User: The target is helicase BlpT: MEVKRKVISMEERDVIQEARTTITLLQTAFSKGFTSSPDALRFEENLDWILRVLSKAKRIDNRLLIELEKFYQTASLLIGLGGLALNEEAFQAWRAYDHWHYEVVKPQLQVYGPTVVL

The starting minibinder is: MSELEFLKAQAYEFEDLVAERRRRIEAGEAEYSEEEELELFRFYDELFRLIRAYLRERGLRWKAS

Modelled complex:
Amino acid sequence: MEVKRKVISMEERDVIQEARTTITLLQTAFSKGFTSSPDALRFEENLDWILRVLSKAKRIDNRLLIELEKFYQTASLLIGLGGLALNEEAFQAWRAYDHWHYEVVKPQLQVYGPTVVL
Amino acid sequence: MSELEFLKAQAYEFEDLVAERRRRIEAGEAEYSEEEELELFRFYDELFRLIRAYLRERGLRWKAS
């Protein structure tokens, strides 16, 4: 039955789509600030990269989890220690992604040892 | 240079290496390797741990979380 196959693959596609939507909102909101500082350029490059990774992703596999964690670590660095000021819209999108990342990525990374230690 | 700025500089140098590797893979000049990506990630994760420890020791807040 087609419905059974759709339900199985739709869960992963829906989860991946949630990340794509949230990061796209973050990218759009961040672009409204329009700055060319080195930290902003790094952030834009990381947003572009992770969105390309997500656009090609078919399931939540090890490659995707590793890329999402690298993106999270870099973005956290730029926002937390870098010169990036996120406007309210961008910050809300970041918080939504941070929540998604904690629920989806962190639990699955725990099988790789110290990588998931907070 | 402060200790925080030093750790930040180290993380940025590593991020540049990661970005160059991504570019090579995208261009077909290198092949993806899960083991190599995990090794690079573990090193980056250690830098983040050091930064968080530095902030905790000084009562500074991490804005991103």
């Amino acid at each position: 039955m087609e419905v059974k196959r759709k339900v199985i693959s739709m869960e992963e596609r829906d989860v991946i789509q949630e990340a794509r939507t949230t990061i796209t909102l973050l990218q759009t909101a961040f672009s409204k600030g329009f700055t060319s500082s080195p930290d902003a350029l790094r952030f834009e490059e990381n947003l572009d990269w992770i969105l390309r990774v997500l656009s090609k992703a078919k399931r939540i596999d090890n490659r995707l989890l590793i890329e999402l964690e690298k993106f999270y670590q870099t973005a956290s660095l730029l926002i937390g220690l870098g010169g990036l000021a996120l406007n309210e819209e961008a910050f809300q999108a970041w918080r939504a992604y941070d929540h998604w990342h904690y629920e989806v990525v962190k639990p699955q990374l725990q099988v790789y040892g110290p990588t998931v230690v907070l | 240079m402060s200790e925080l700025e030093f750790l930040k500089a180290q993380a940025y140098e590593f991020e540049d290496l990661v970005a160059e590797r991504r570019r090579r893979i995208e261009a077909g000049e290198a092949e993806y390797s899960e083991e190599e990506e995990l090794e690079l990630f573990r090193f980056y994760d250690e830098l983040f741990r050091l930064i968080r420890a530095y902030l905790r020791e000084r009562g500074l807040r991490w804005k991103a979380s």

Model: All structures and outcomes here come from comparing predicted interfaces, not from measurement.

User: The first round is Y32W, in a binder loop where Tyr32 rests against target Arg63. What happens?

Model: Computed binding goes up, and this becomes the baseline. Trp32 keeps that contact, reaches target Ile66 and hydrogen-bonds to Glu67. The indole probably helps by combining a broader surface with a donor.

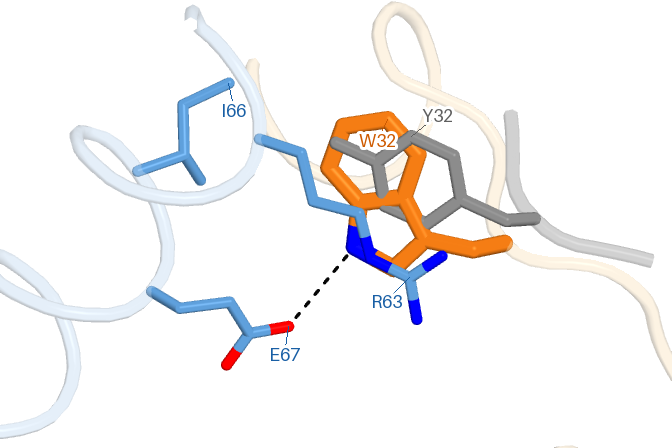
Y32W beside target Arg63, Ile66 and Glu67, with the old side chain gray, the new one orange and target residues blue. Throughout, dashed lines are the polar contacts of just the one model drawn; only those that persist from model to model count as bonds in the text.

User: What about F14Y? Phe14, in the binder's first helix, has no consistent partner.

Model: The variant is predicted to bind more weakly, so Phe14 stays. Tyr14 only grazes target Lys70, while binder residues 12, 15 and 18 each lose a contact, which may account for the decline.

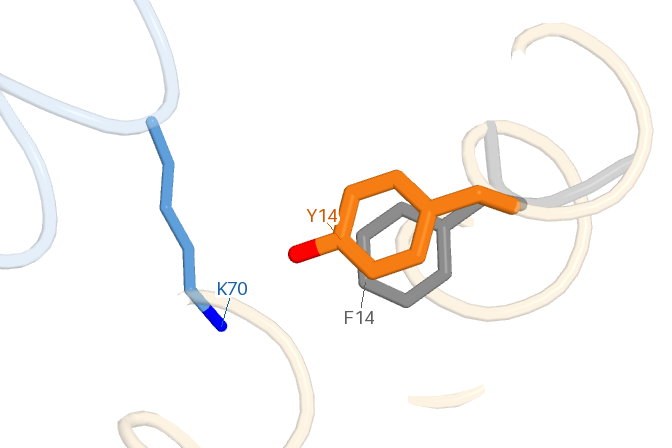
F14Y with target Lys70.

User: Next come E15I and E26N, in the same helix. Glu15 hydrogen-bonds to target Thr74 and touches Leu77; Glu26 meets target Trp49 and forms a salt bridge with Arg52.

Model: The modelled interface improves, and both mutations join the baseline. Ile15 nestles among target Arg42, Thr74, Leu77 and Leu78, while Asn26 keeps only target Trp49. A hydrophobic residue plausibly suits those leucines better than a carboxylate, though neither mutation is tested alone.

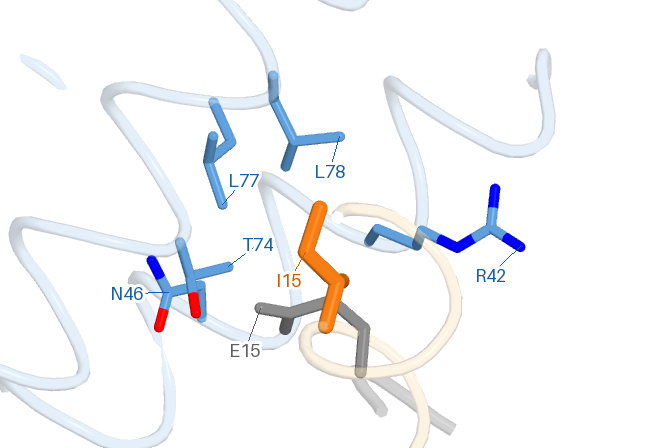
E15I with target Arg42, Asn46, Thr74, Leu77 and Leu78.

User: And F48P with I51T, in the second helix? Phe48 lies against target Ser76 and Leu77, and Ile51 against target Leu81.

Model: Computed binding goes down, and neither is kept. Pro48 has no lasting contact, Thr51 still meets target Leu81, and the binder sits differently. Proline may distort the helix, but its effect cannot be separated from threonine's.

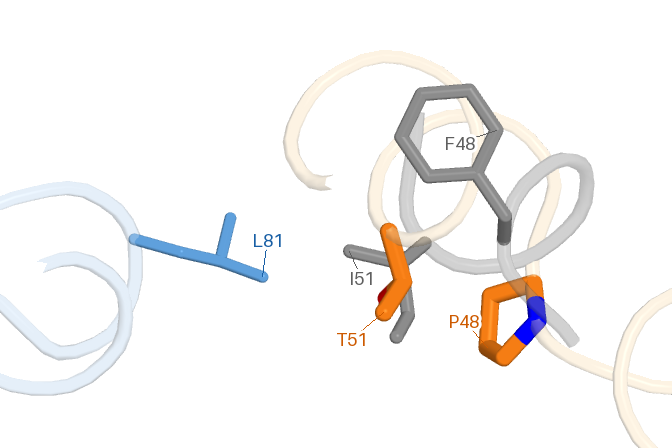
F48P and I51T near target Leu81, with the old binder overlaid on the new pose.

User: What does Y12F do? Tyr12, in the first helix, hydrogen-bonds to target Asp39 and leans on Arg42.

Model: This is expected to be a weaker binder, so tyrosine remains. Phe12 touches target Asp39 and Leu78 but leaves Arg42. Losing the hydroxyl, and with it the hydrogen bond, is the likely cost.

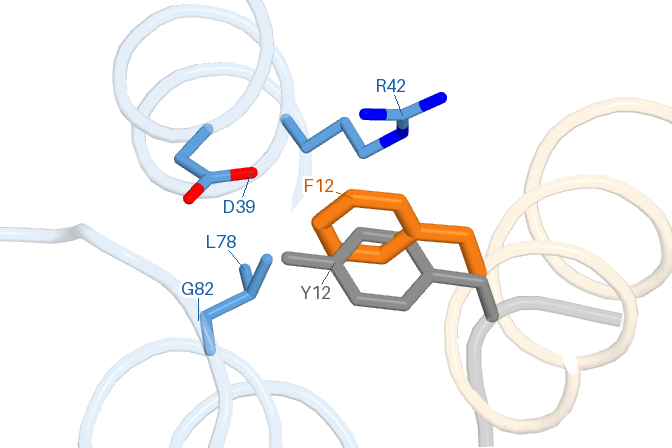
Y12F with target Asp39, Arg42, Leu78 and Gly82.

User: How about I15Y with Y44N? Ile15 contacts target Arg42, Thr74, Leu77 and Leu78. Tyr44, in the second helix, touches target Gln73 and Leu77 and hydrogen-bonds to Thr74.

Model: The modelled interface deteriorates sharply, and both are dropped. Tyr15 retains the other partners, and Asn44 hydrogen-bonds to target Gln73, but neither reaches target Leu77. Uncovering that leucine may be the problem, with either mutation contributing.

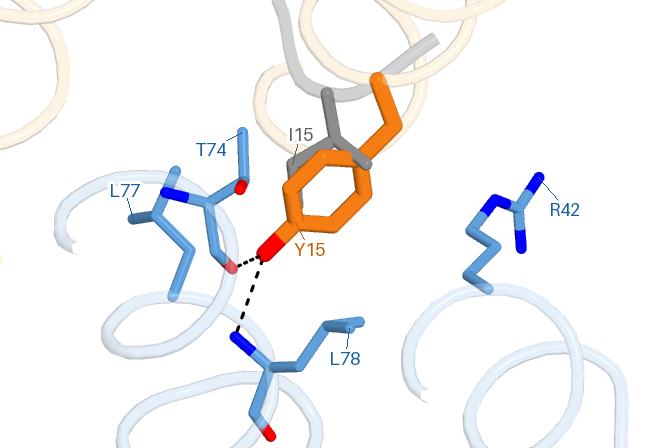
I15Y with target Arg42, Thr74, Leu77 and Leu78.

User: Next is E37I. Glu37, in the second helix, forms a salt bridge with target Lys70 but sits near the like-charged Glu67.

Model: Computed binding falls steeply, so Glu37 stays. Ile37 lies against target Ile66 and Lys70 without pairing charges. The lost salt bridge apparently outweighs any relief from repulsion.

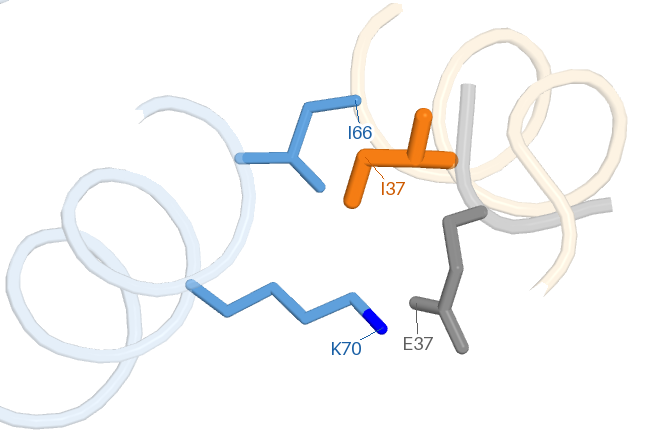
E37I with target Ile66 and Lys70.

User: And E34W? Glu34, early in that helix, touches target Ile66.

Model: Predicted binding is about the same, and the baseline stands. Trp34 spreads over target Asn62, Arg63 and Ile66, but binder residues 11, 15 and 18 lose packing, perhaps cancelling the gain.

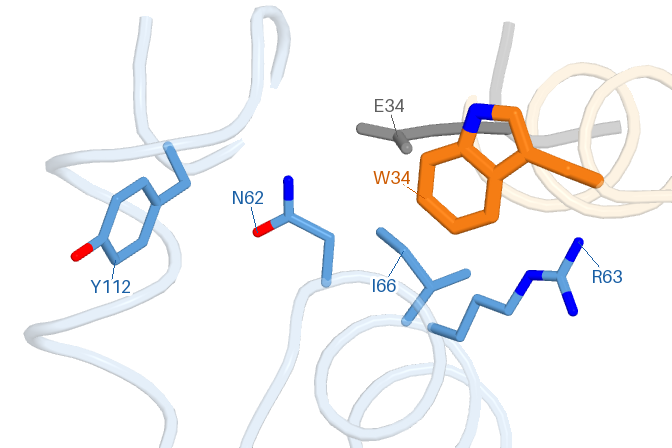
E34W with target Asn62, Arg63, Ile66 and Tyr112.

User: What about R22Y? From the first helix, Arg22 hydrogen-bonds to target Asn46, rests on Trp49 and pairs with Glu67, close to the positive Lys70.

Model: The variant is predicted to bind far more weakly and is set aside. Tyr22 keeps target Trp49 and hydrogen-bonds to Glu67 and Lys70. Those bonds probably cannot replace arginine's charge and its link to target Asn46.

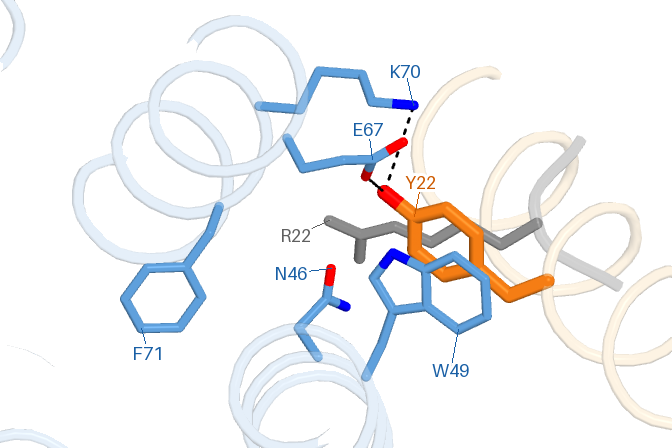
R22Y with target Asn46, Trp49, Glu67, Lys70 and Phe71.

User: How does F41A fare? Phe41, in the second helix, contacts target Glu69.

Model: Computed binding hardly moves, and Phe41 is retained. The Ala41 backbone hydrogen-bonds to target Gln73, while contacts elsewhere come and go. The ring seems dispensable in this setting.

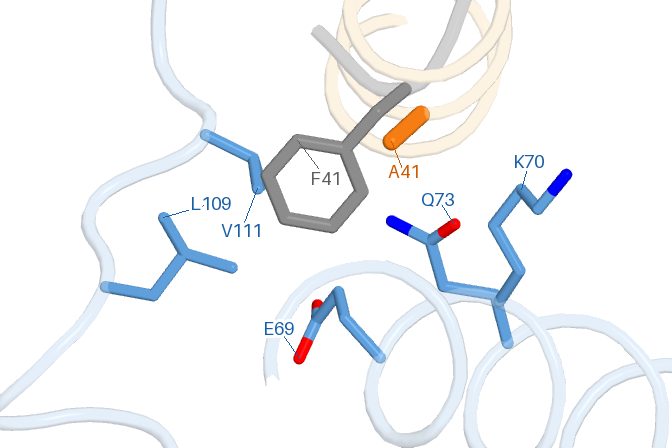
F41A with target Glu69, Lys70, Gln73, Leu109 and Val111.

User: Now F14Y is made on the current baseline, where Phe14 still lacks a regular partner. What results?

Model: The design is predicted to bind much more tightly and becomes the baseline. Tyr14 hydrogen-bonds to target Gln73 and lies against Thr74 and Leu77; binder Phe41 and Leu47 also gain contacts. Only E15I and E26N distinguish this from the earlier attempt, so the neighbouring Ile15 may let tyrosine settle in. A mutation's value can depend on its surroundings.

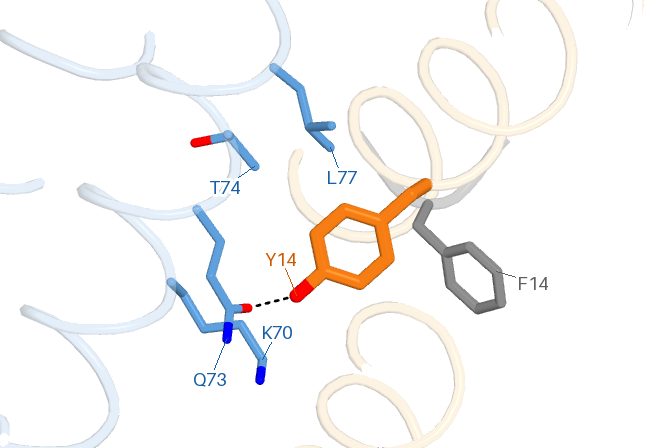
F14Y with target Lys70, Gln73, Thr74 and Leu77.

User: What of L4F with L40V? Leu4, in the first helix, brushes target Leu81; Leu40, in the second, presses against target Lys70.

Model: Computed binding drops substantially, so both leucines stay. Phe4 engages target Leu81, but Val40 loses contact and the binder shifts. Valine may be too short, or the added ring may displace the binder; this round cannot tell which.

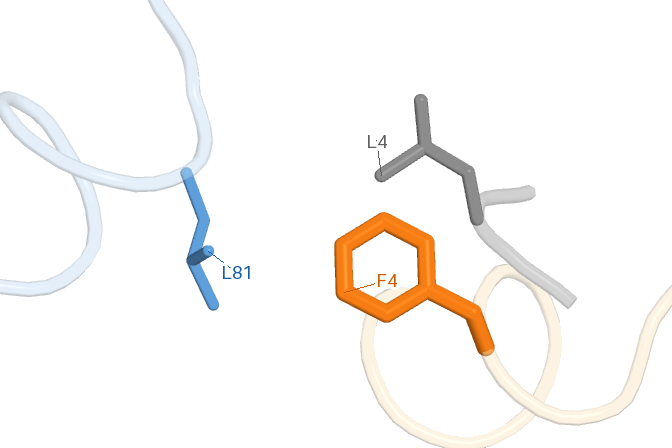
L4F with target Leu81.

User: And D45H? Asp45, in the second helix, makes no persistent contact.

Model: A weaker binder is expected, and Asp45 remains. His45 just skims target Thr115, and binder Arg23 loses its salt bridge to target Glu45. The local contacts offer no clear explanation.

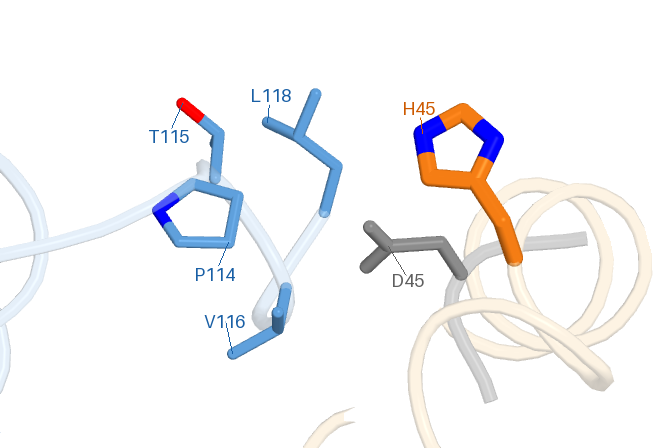
D45H with target Pro114, Thr115, Val116 and Leu118.

User: Next is F48Y. In this baseline, Phe48 has no stable contact with the target.

Model: The modelled interface is about as good as before, leaving the baseline unchanged. Tyr48 reaches target Leu118, possibly offset by contacts lost at binder Arg23 and Asn26.

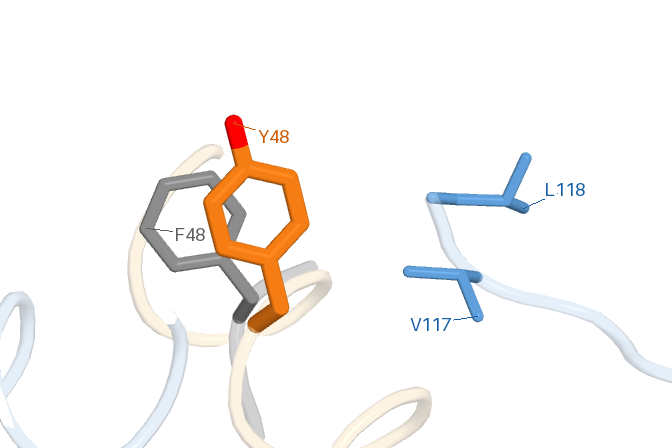
F48Y with target Val117 and Leu118.

User: What does W32R do? Trp32 covers target Arg63 and Ile66 and hydrogen-bonds to Glu67.

Model: Computed binding goes down sharply, so tryptophan stays. Arg32 makes only a backbone hydrogen bond to target Arg63. The binder shifts, and its Tyr14 and Ile15 leave target Leu77, suggesting that the indole helps position the whole interface.

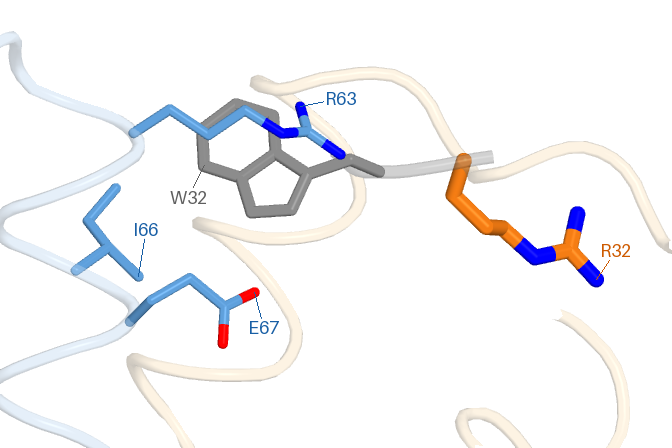
W32R with target Arg63, Ile66 and Glu67.

User: And Y14R? Tyr14 hydrogen-bonds to target Gln73 and touches Thr74 and Leu77.

Model: This is expected to be a much weaker binder and is not kept. Arg14 finds no consistent partner. A flexible, charged chain probably fits this partly hydrophobic patch poorly.

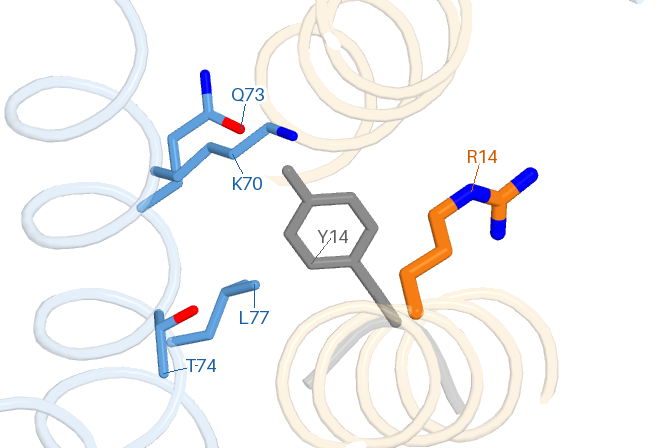
Y14R with target Lys70, Gln73, Thr74 and Leu77.

User: How about W62L? Trp62, in the binder's tail, spans target Ser76, Leu77, Gly80 and Leu81.

Model: The modelled interface deteriorates, and Trp62 is retained. Leu62 reaches only target Gly80 and Leu81, presumably because it is too small to cover the patch.

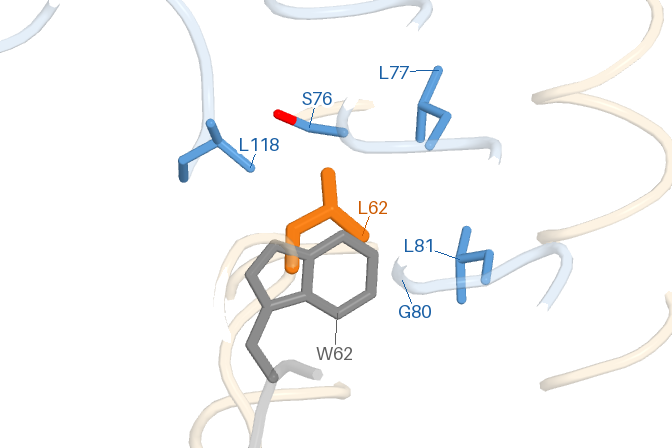
W62L with target Ser76, Leu77, Gly80, Leu81 and Leu118.

User: Which design is best overall?

Model: The one carrying Y32W, E15I, E26N and F14Y, predicted to bind far more tightly than the start: MSELEFLKAQAYEYIDLVAERRRRINAGEAEWSEEEELELFRFYDELFRLIRAYLRERGLRWKAS

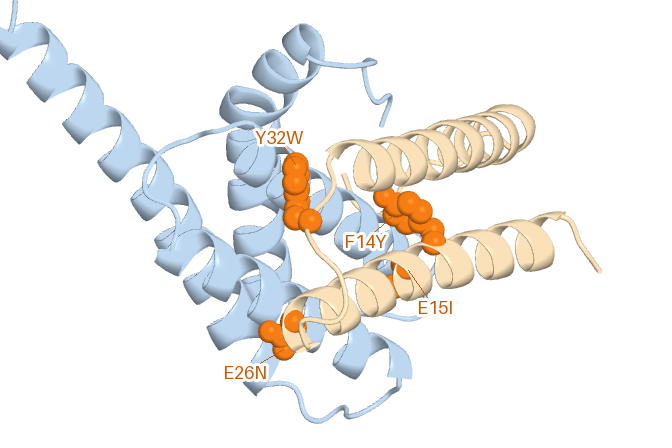
The final complex, with the target pale blue, the binder pale orange and side chains that differ from the start as orange spheres.

User: What does this target want from a binder?

Model: The predictions favor hydrophobic cover around target Leu77, Leu78 and Leu81, supplied by binder Tyr14, Ile15, Tyr44 and Trp62. They also favor aromatic residues that can hydrogen-bond: binder Trp32 to target Glu67, Tyr12 to target Asp39, and Tyr14 to target Gln73, the last helping only once Ile15 and Asn26 are present. Arginine at binder position 22 and glutamate at 37 are preferred to the uncharged replacements tried, although their salt bridges are absent from the final model.

Binder positions 34 and 41 tolerate the changes tested, and 48 accepts tyrosine. The predictions argue against arginine at 14 or 32, removing the hydroxyl at 12 and shrinking 62. They also disfavor F48P with I51T, I15Y with Y44N, and L4F with L40V, each judged only as a pair.